# Substitutions in a nanobody against the HscB J domain

An arginine on a helix of the target stood at the heart of this site, where all three binding loops of the starting nanobody met its long, positively charged side chain. The target was the J domain of the co-chaperone HscB homolog from Aeromonas salmonicida.

Target sequence: NHFELFGLVEGFELDTRKLADTYRQLQTQFHPDRFATAPEREQLVAVQRAAQINDAYTTLKTPLRRAEYLLSL

Starting nanobody: QVQLVETGGGLVQPGGSLRLSCAASGFYFSLYGMGWARQVPGKGLEWVSRISFTGSTYYQDSVKGRFTISRDNAKSTVYLQMNSLKPEDTAVYYCAKELFDGPGEYDLWGQGTQVTVSS

Modelled complex:
């Protein structure tokens, strides 16, 4: 789930600094440009990983979306 | 071409430690989670630990607190540090690669490394 992506404990209260710092690290590590010479299948995987990270971040960074996400679990 | 190679197994006394390594090749290691499972003599395959592509770790209850999984993406290697080993940890340990879209589901296995815990 989204909390696991960032190494966070599941819950409404979270460390927003750790969330933001981990997000920046993951964006650098999994940016699709780092996989530009990979086989097509793995280029697609890399794009999907980047999208997964972005979706998780935008879901968790705002309290309303975070609460909605927790209810869907 | 795509393979996983485990090393670091051996004979150790109860209470001892071993570090298993699993070297991966032929795929983009950093994109995938990895796991360890073990084959205990006379029993089926038993899941031990997994590490996600972002580095989050998960353990079977019987090894939690004693085993630590880690990964080094630069070396395309996953490790299992096994401390406080018990005779019941005796098994062949296998490294496995997760499917992209299936955490805990594996599509590639290594050949295994024997761990024996005995006096």
């Amino acid at each position: 789930n989204h909390f696991e992506l960032f190494g966070l404990v599941e819950g409404f209260e979270l460390d927003t600094r750790k969330l933001a710092d981990t997000y920046r690290q993951l964006q650098t590590q999994f940016h699709p440009d780092r996989f530009a010479t990979a086989p097509e299948r793995e280029q697609l995987v890399a794009v999907q990983r980047a999208a997964q990270i972005n979706d998780a971040y935008t879901t968790l960074k705002t309290p309303l979306r975070r609460a909605e996400y927790l209810l869907s679990l | 071409q795509v393979q996983l190679v485990e090393t670091g197994g051996g004979l150790v006394q109860p209470g001892g430690s071993l570090r298993l390594s699993c070297a991966a090749s032929g795929f983009y290691f950093s994109l995938y989670g990895m796991g360890w499972a073990r084959q205990v003599p006379g029993k089926g395959l038993e899941w031990v630990s997994r590490i996600s592509f972002t580095g989050s770790t998960y353990y079977q209850d019987s090894v939690k607190g004693r085993f630590t999984i880690s990964r080094d993406n630069a070396k395309s290697t996953v490790y299992l540090q096994m401390n406080s080993l018990k005779p019941e940890d005796t098994a062949v340990y296998y490294c496995a690669k997760e499917l992209f879209d299936g955490p805990g589901e594996y599509d590639l296995w290594g050949q295994g490394t024997q761990v024996t815990v005995s006096s």

All structures and outcomes here were computed from models of the interface, not measured. Numbering runs sequentially along each chain and follows no antibody scheme.

In the starting binder, Y28 and L31 of CDR1 lay against the target's F35 and E42. In CDR2, F53 touched the target's F30 and the central arginine, R49, while T54, S56 and Y58 reached the stretch containing target E4 and L5. CDR3 placed F100 against target V45, Q48 and R49. Each mutant was built from and compared with the best design so far, called the baseline.

## 1. T54G+E98D+P103R

T54G+E98D+P103R ranked far worse than the starting design and gave no reliable pose. The binder's T54 had hydrogen-bonded to the backbone of target L5 and rested against L5 and L26, whereas E98 and P103 in CDR3 had no steady contacts. Losing the threonine side chain was a plausible cause, although the substitutions were not separated.

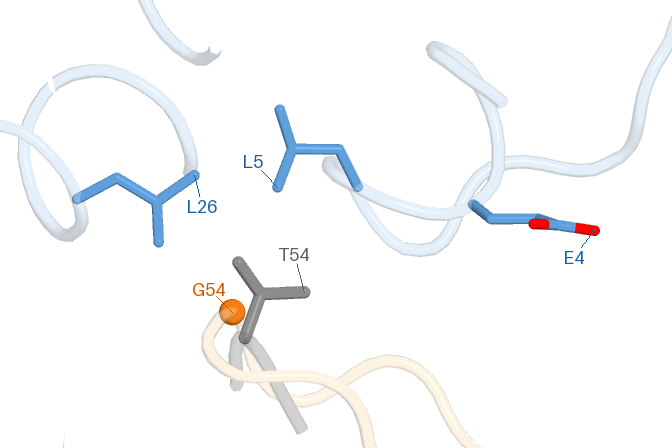
T54G near target E4, L5 and L26, with the old side chain in gray, the new residue in orange and target residues in blue. Each close-up shows one of several predicted models, with close polar atoms joined by dashes; the text counts only contacts that most of the models share.

## 2. F100D

F100D was predicted to improve binding and became the baseline. In CDR3, phenylalanine had lain along target V45, Q48 and R49. Aspartate kept the V45 contact and the backbone hydrogen bond to R49, and added a salt bridge to target R41. A negative charge probably suited this arginine-bearing helix.

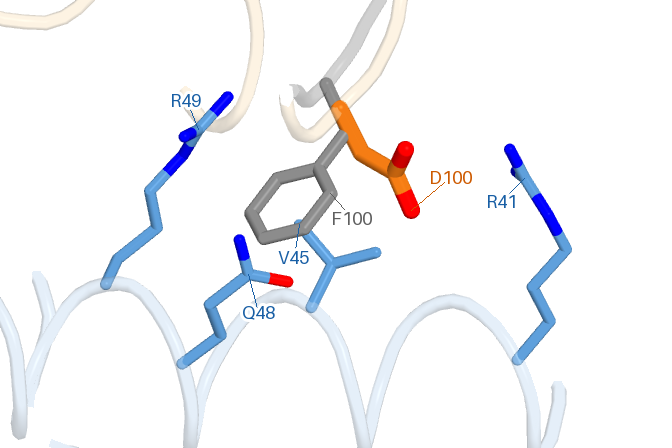
F100D beside target R41, V45, Q48 and R49.

## 3. Y28T

Y28T scored about level with the baseline and was not kept. The CDR1 tyrosine had covered target F35, A38, P39 and E42. Threonine packed only against F35, but retained the backbone hydrogen bond to E42 and added one from its side chain. The polar gain may have offset the lost surface.

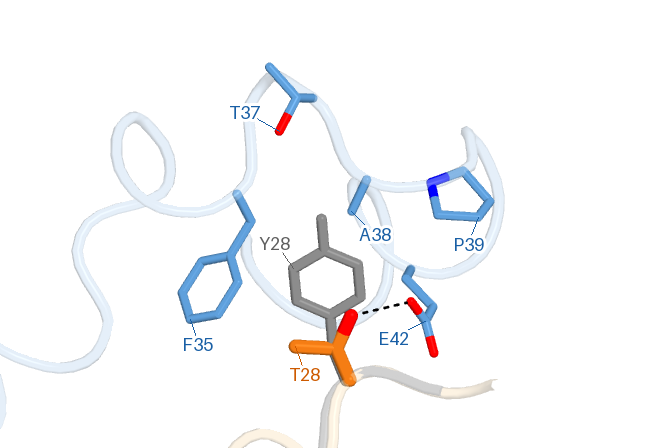
Y28T with target F35, A38, P39 and E42.

## 4. F53I

With F53I, the modelled interaction got far weaker. The CDR2 phenylalanine had nestled among target F30, R49 and Q52, and the mutant could not be placed with confidence. Isoleucine is also hydrophobic, so the site seemed to need the reach or flat face of the ring.

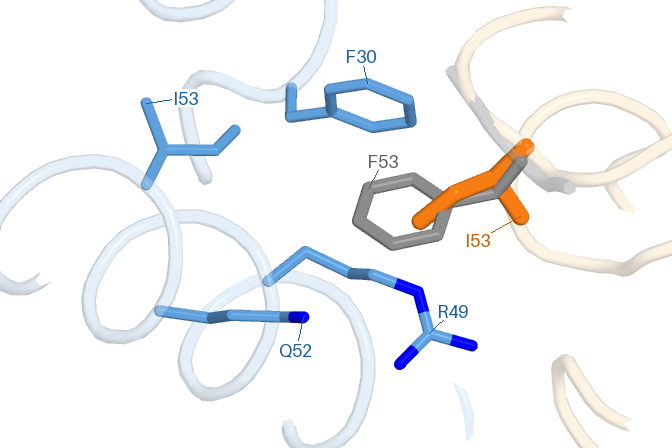
F53I among target F30, R49, Q52 and I53.

## 5. F53D

F53D came out far behind in the prediction, with no dependable pose. Aspartate could in principle pair with target R49, but that apparently did not replace the ring's packing against this arginine and against target F30 and Q52.

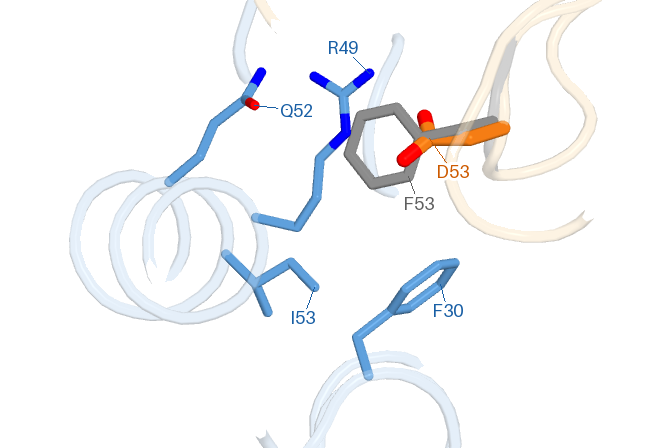
F53D laid onto the baseline pose, near target F30, R49, Q52 and I53.

## 6. T54G+D100F+P103R

T54G+D100F+P103R scored far below the baseline, and its placement was uncertain. It removed both the threonine's hold on target L5 and L26 and the aspartate's salt bridge to target R41. This was mutant 1 without E98D, so that substitution was not required for the pose to be lost.

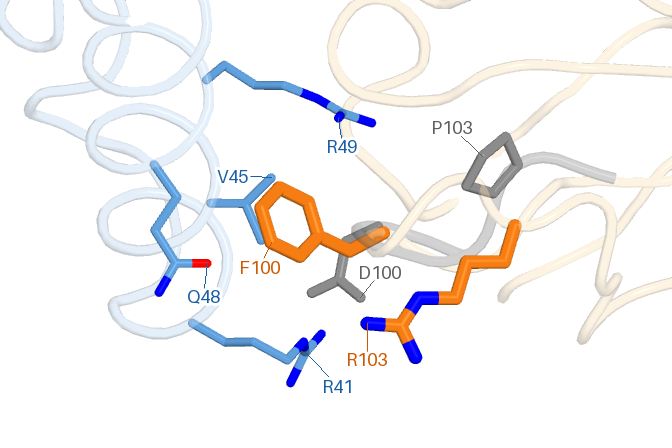
D100F and P103R, shown with target R41, V45, Q48 and R49.

## 7. Y28K+F53V

Y28K+F53V was predicted to impair binding severely, and no convincing complex emerged. The binder gave up one ring against target F35 and another against target F30 and R49. The earlier results at binder position 53 made valine the likelier cause, though lysine was not tested alone.

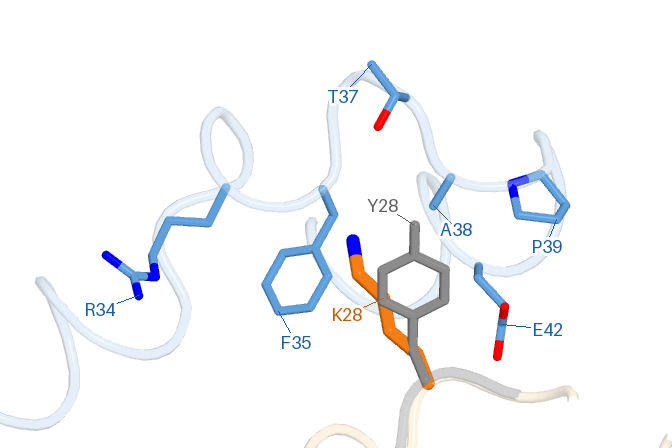
Y28K laid onto the baseline pose, near target F35, A38, P39 and E42.

## 8. Y28T+S30V+S52N

Y28T+S30V+S52N ranked better and was carried forward along with F100D. The binder's T28 again hydrogen-bonded to target E42. At binder position 30, serine had only grazed target Q29, F30 and F35, whereas valine packed against both phenylalanines. In CDR2, N52 brushed target E4 and L5, where serine had made no steady contact. Elsewhere, the binder's Y32 gained contact with target V45, and its F53 with target I53.

Since Y28T alone had been neutral, valine's hydrophobic fit was an attractive explanation, but no mutant isolated it.

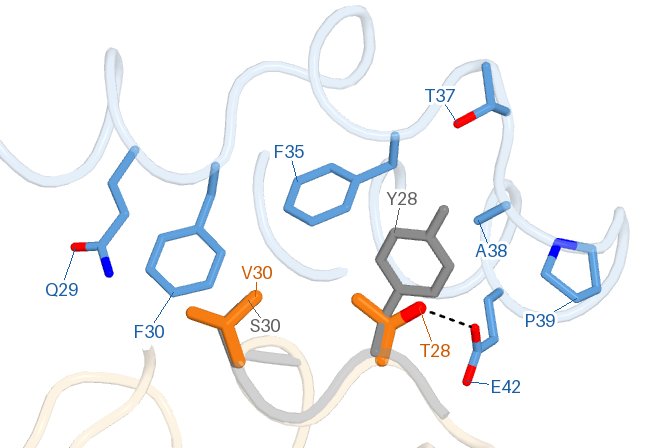
Y28T and S30V with target Q29, F30, F35 and E42.

## 9. T54G+D100F

T54G+D100F fell far behind the new baseline in the prediction and lacked a reliable pose. In this baseline, the binder's D100 only skimmed target R49, while T54 still held target L5 and L26. Suspicion therefore fell more heavily on the glycine.

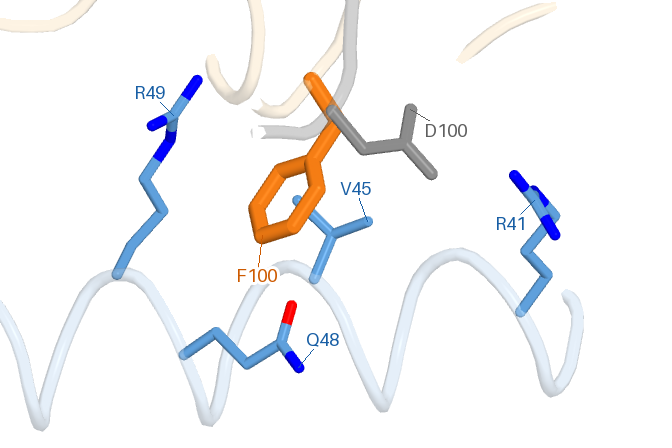
D100F beside target R41, V45, Q48 and R49.

## 10. L31R+F53D

L31R+F53D made the modelled interaction much weaker, leaving no trustworthy pose. L31 in CDR1 had sat among target F35, E42, V45 and A46, and arginine probably fitted poorly into that largely nonpolar space near target R49. However, F53D had been very damaging alone and could have accounted for the result.

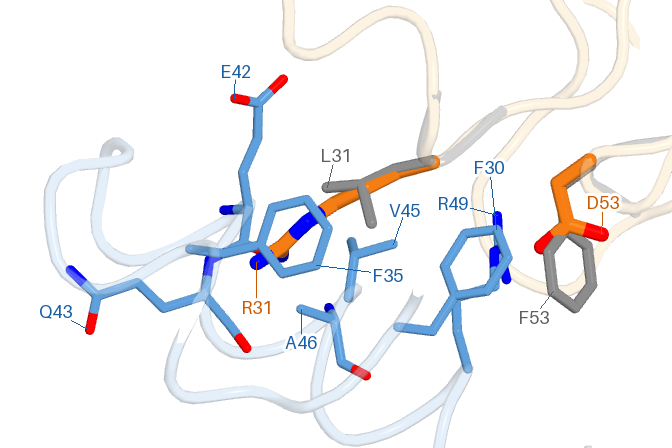
L31R and F53D laid onto the baseline pose, with target F30, F35, E42, V45 and R49.

## 11. D100Y

D100Y ranked about the same, so aspartate stayed. Where D100 had made only slight contact with target R49, tyrosine lay against target V45 and Q48 and formed a backbone hydrogen bond to R49. Meanwhile the binder's Y32 lost its contact with V45, so the changes may have cancelled out.

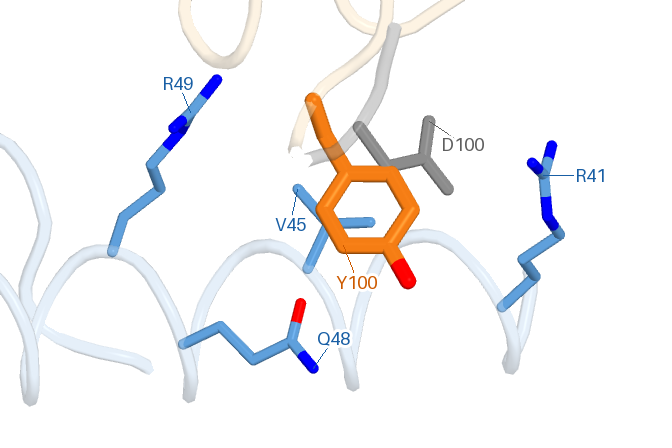
D100Y beside target R41, V45, Q48 and R49.

## 12. F27R

F27R scored far below the baseline. This CDR1 phenylalanine had hardly touched target E42, and arginine made no steady contact. Its neighbor T28, however, lost its packing against target F35 and its backbone hydrogen bond to E42, coming to rest against E42 instead. F27 may therefore have supported the shape of the loop.

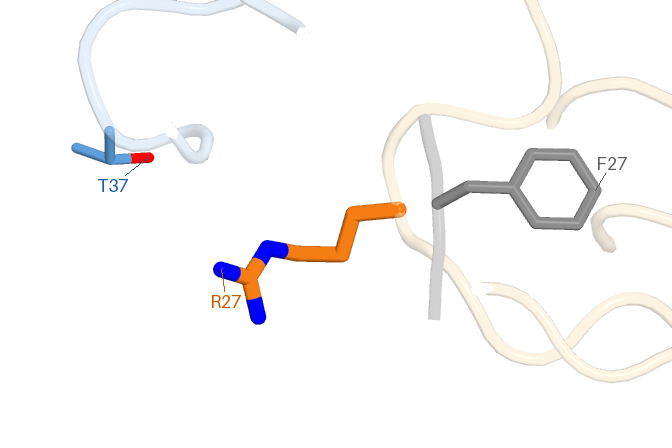
F27R near target T37, with the baseline binder laid onto the mutant's pose.

## 13. Y32D

Y32D was predicted to impair binding greatly, and the binder found no settled position. The CDR1 tyrosine had hydrogen-bonded to target E42 and leaned on target V45. Aspartate was probably too short for either role, and its charge may have repelled the glutamate.

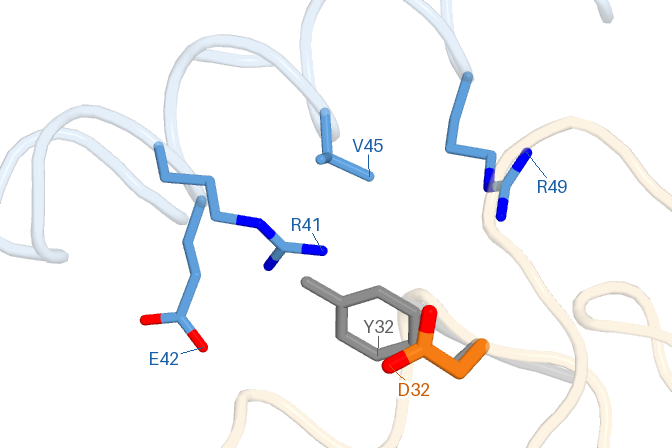
Y32D with target R41, E42, V45 and R49.

## 14. F27L+L31H+L99T

F27L+L31H+L99T ranked far worse and yielded no credible pose. Of these binder residues, only L31 had been closely engaged, against target F35, E42, V45 and A46. A polar histidine may have suited that space poorly, although effects of F27L or L99T on loop shape could not be excluded.

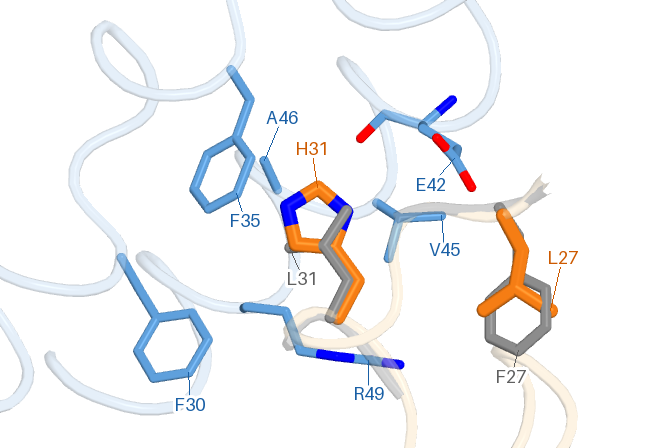
L31H and F27L laid onto the baseline pose, near target F35, E42, V45 and A46.

## 15. F27E+F53L+S56T

The modelled interaction became far weaker with F27E+F53L+S56T, and the pose was unresolved. The binder's F53 had contacted target L5, F30, R49, Q52 and I53, and its S56 had hydrogen-bonded to the backbone of target E4. Binder positions 27 and 53 had each proved sensitive alone, so little could be concluded about S56T.

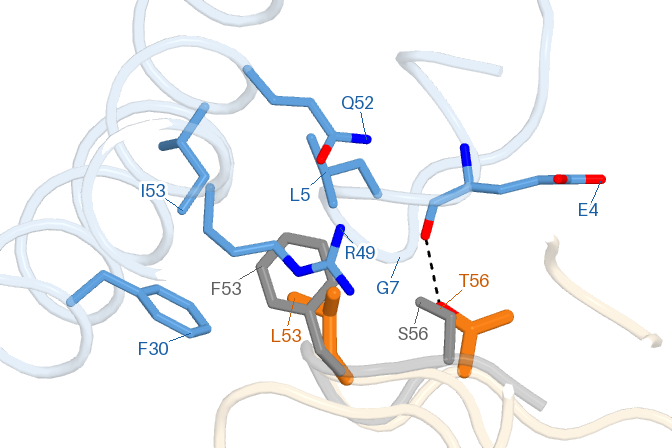
F53L and S56T with target E4, L5, F30, R49, Q52 and I53.

## 16. L31F

L31F came out far behind in the prediction. Phenylalanine kept leucine's contacts and also packed against target F30 and R49, while CDR2 gained hydrogen bonds to the backbone of target E4 and G7. Within CDR1, however, Y32 lost its hydrogen bond to target E42, and T28 exchanged its contact with target F35 and its backbone bond to E42 for packing against E42. The larger ring seemed to gain surface by displacing its neighbors.

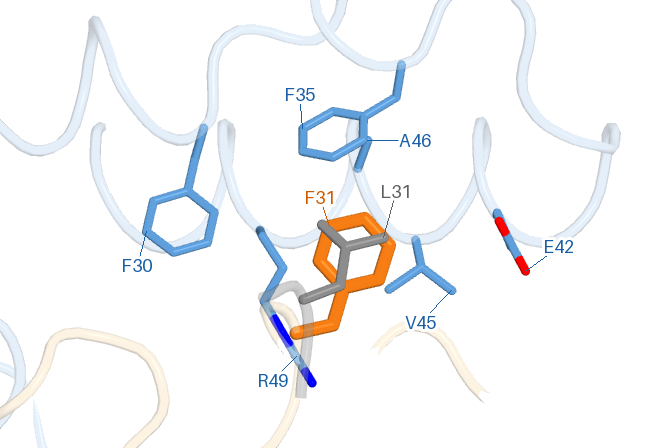
L31F among target F30, F35, E42, V45, A46 and R49.

## 17. T28Y+V30S+T54G

T28Y+V30S+T54G scored far below the baseline. Tyrosine regained contact with target A38, but serine gave up valine's packing against target F30 and F35, and glycine only brushed target E4 and L5. Nearby, the binder's Y58 lost its hydrogen bond to E4, and S56 switched from that residue's backbone to its side chain. Every mutant containing T54G had fared badly, though always in company with other substitutions.

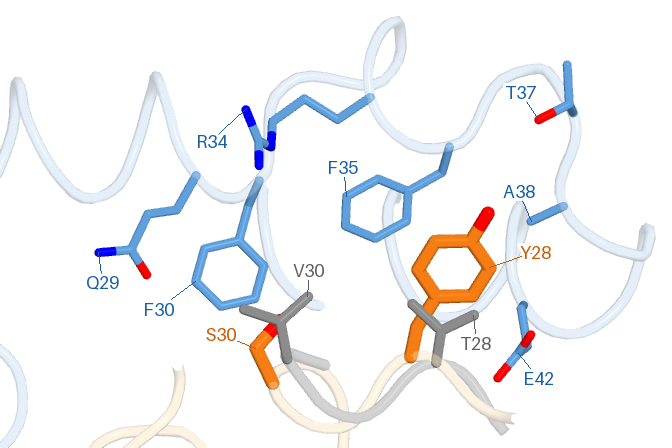
T28Y and V30S with target F30, F35, A38 and E42.

## 18. Y58H+D101Y

Y58H+D101Y strengthened the modelled interaction and became the baseline. In CDR2, histidine preserved tyrosine's hydrogen bond and packing with target E4. In CDR3, D101 had lacked a steady contact, whereas Y101 lay against target V45 and Q48, while the binder's Y32 lost contact with V45. The new aromatic packing was the more evident explanation, but neither substitution was tested alone.

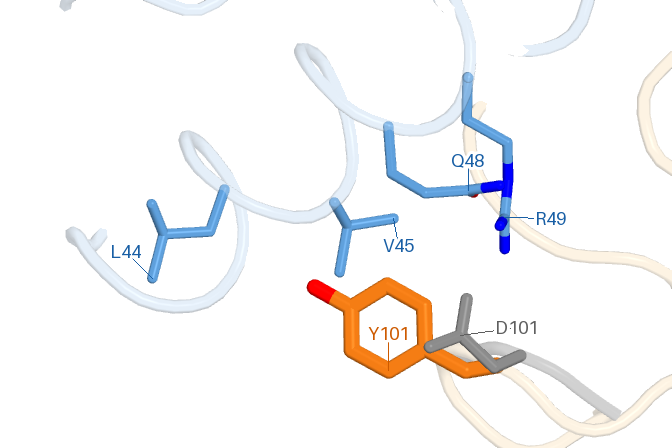
D101Y beside target L44, V45, Q48 and R49.

## 19. E98D

E98D ranked far worse and was discarded. Neither acidic residue made a steady contact from this CDR3 position. The binder's F53 lost contact with target Q52 and its Y32 regained target V45, but these small shifts did not explain so large a drop.

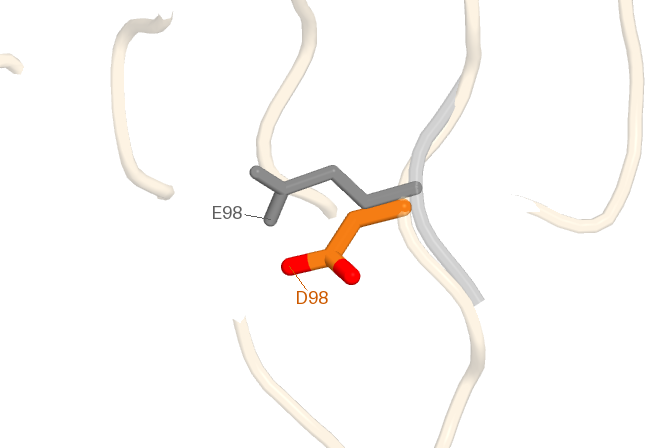
E98D, with no target residue close enough to be drawn.

## The final design and what the target favored

Mutant 18 was the best design, carrying Y28T+S30V+S52N+Y58H+F100D+D101Y. It ranked far better than the start, and its interface was predicted with moderate confidence.

Final sequence: QVQLVETGGGLVQPGGSLRLSCAASGFTFVLYGMGWARQVPGKGLEWVSRINFTGSTHYQDSVKGRFTISRDNAKSTVYLQMNSLKPEDTAVYYCAKELDYGPGEYDLWGQGTQVTVSS

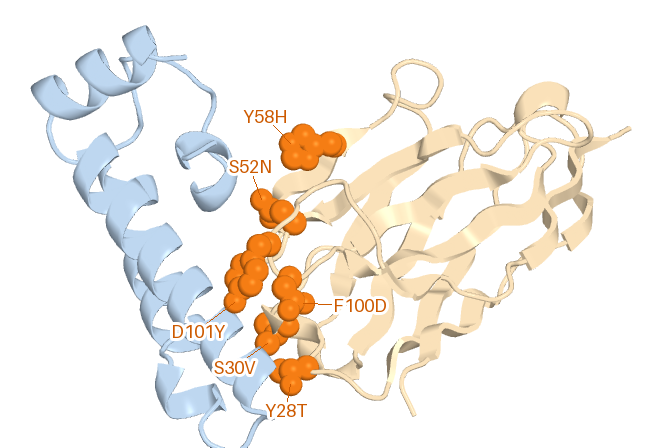
The final complex, with the target in pale blue, the binder in pale orange and side chains that differ from the start as orange spheres.

The predictions favored a closely fitted hydrophobic center on the binder: phenylalanine at 53 against target F30 and R49, leucine at 31 among target F35, V45 and A46, and probably valine at 30 against the target's phenylalanines.

Around that center they favored hydrogen-bonding side chains, with the binder's T28 and Y32 facing target E42, T54 at the backbone of target L5, and S56 and H58 at target E4. In CDR3, they favored aspartate at 100, whose salt bridge to target R41 was present again in the final model, and probably tyrosine at 101 over target V45 and Q48. Binder positions 28 and 100 allowed some freedom, as tyrosine did about equally well at each.

The predictions disfavored aliphatic or acidic replacements for the binder's F53, a larger ring at 31, an acid at 32 and probably glycine at 54. They also favored leaving the binder's F27 and E98 alone, since a single substitution at either was very costly despite little or no contact with the target.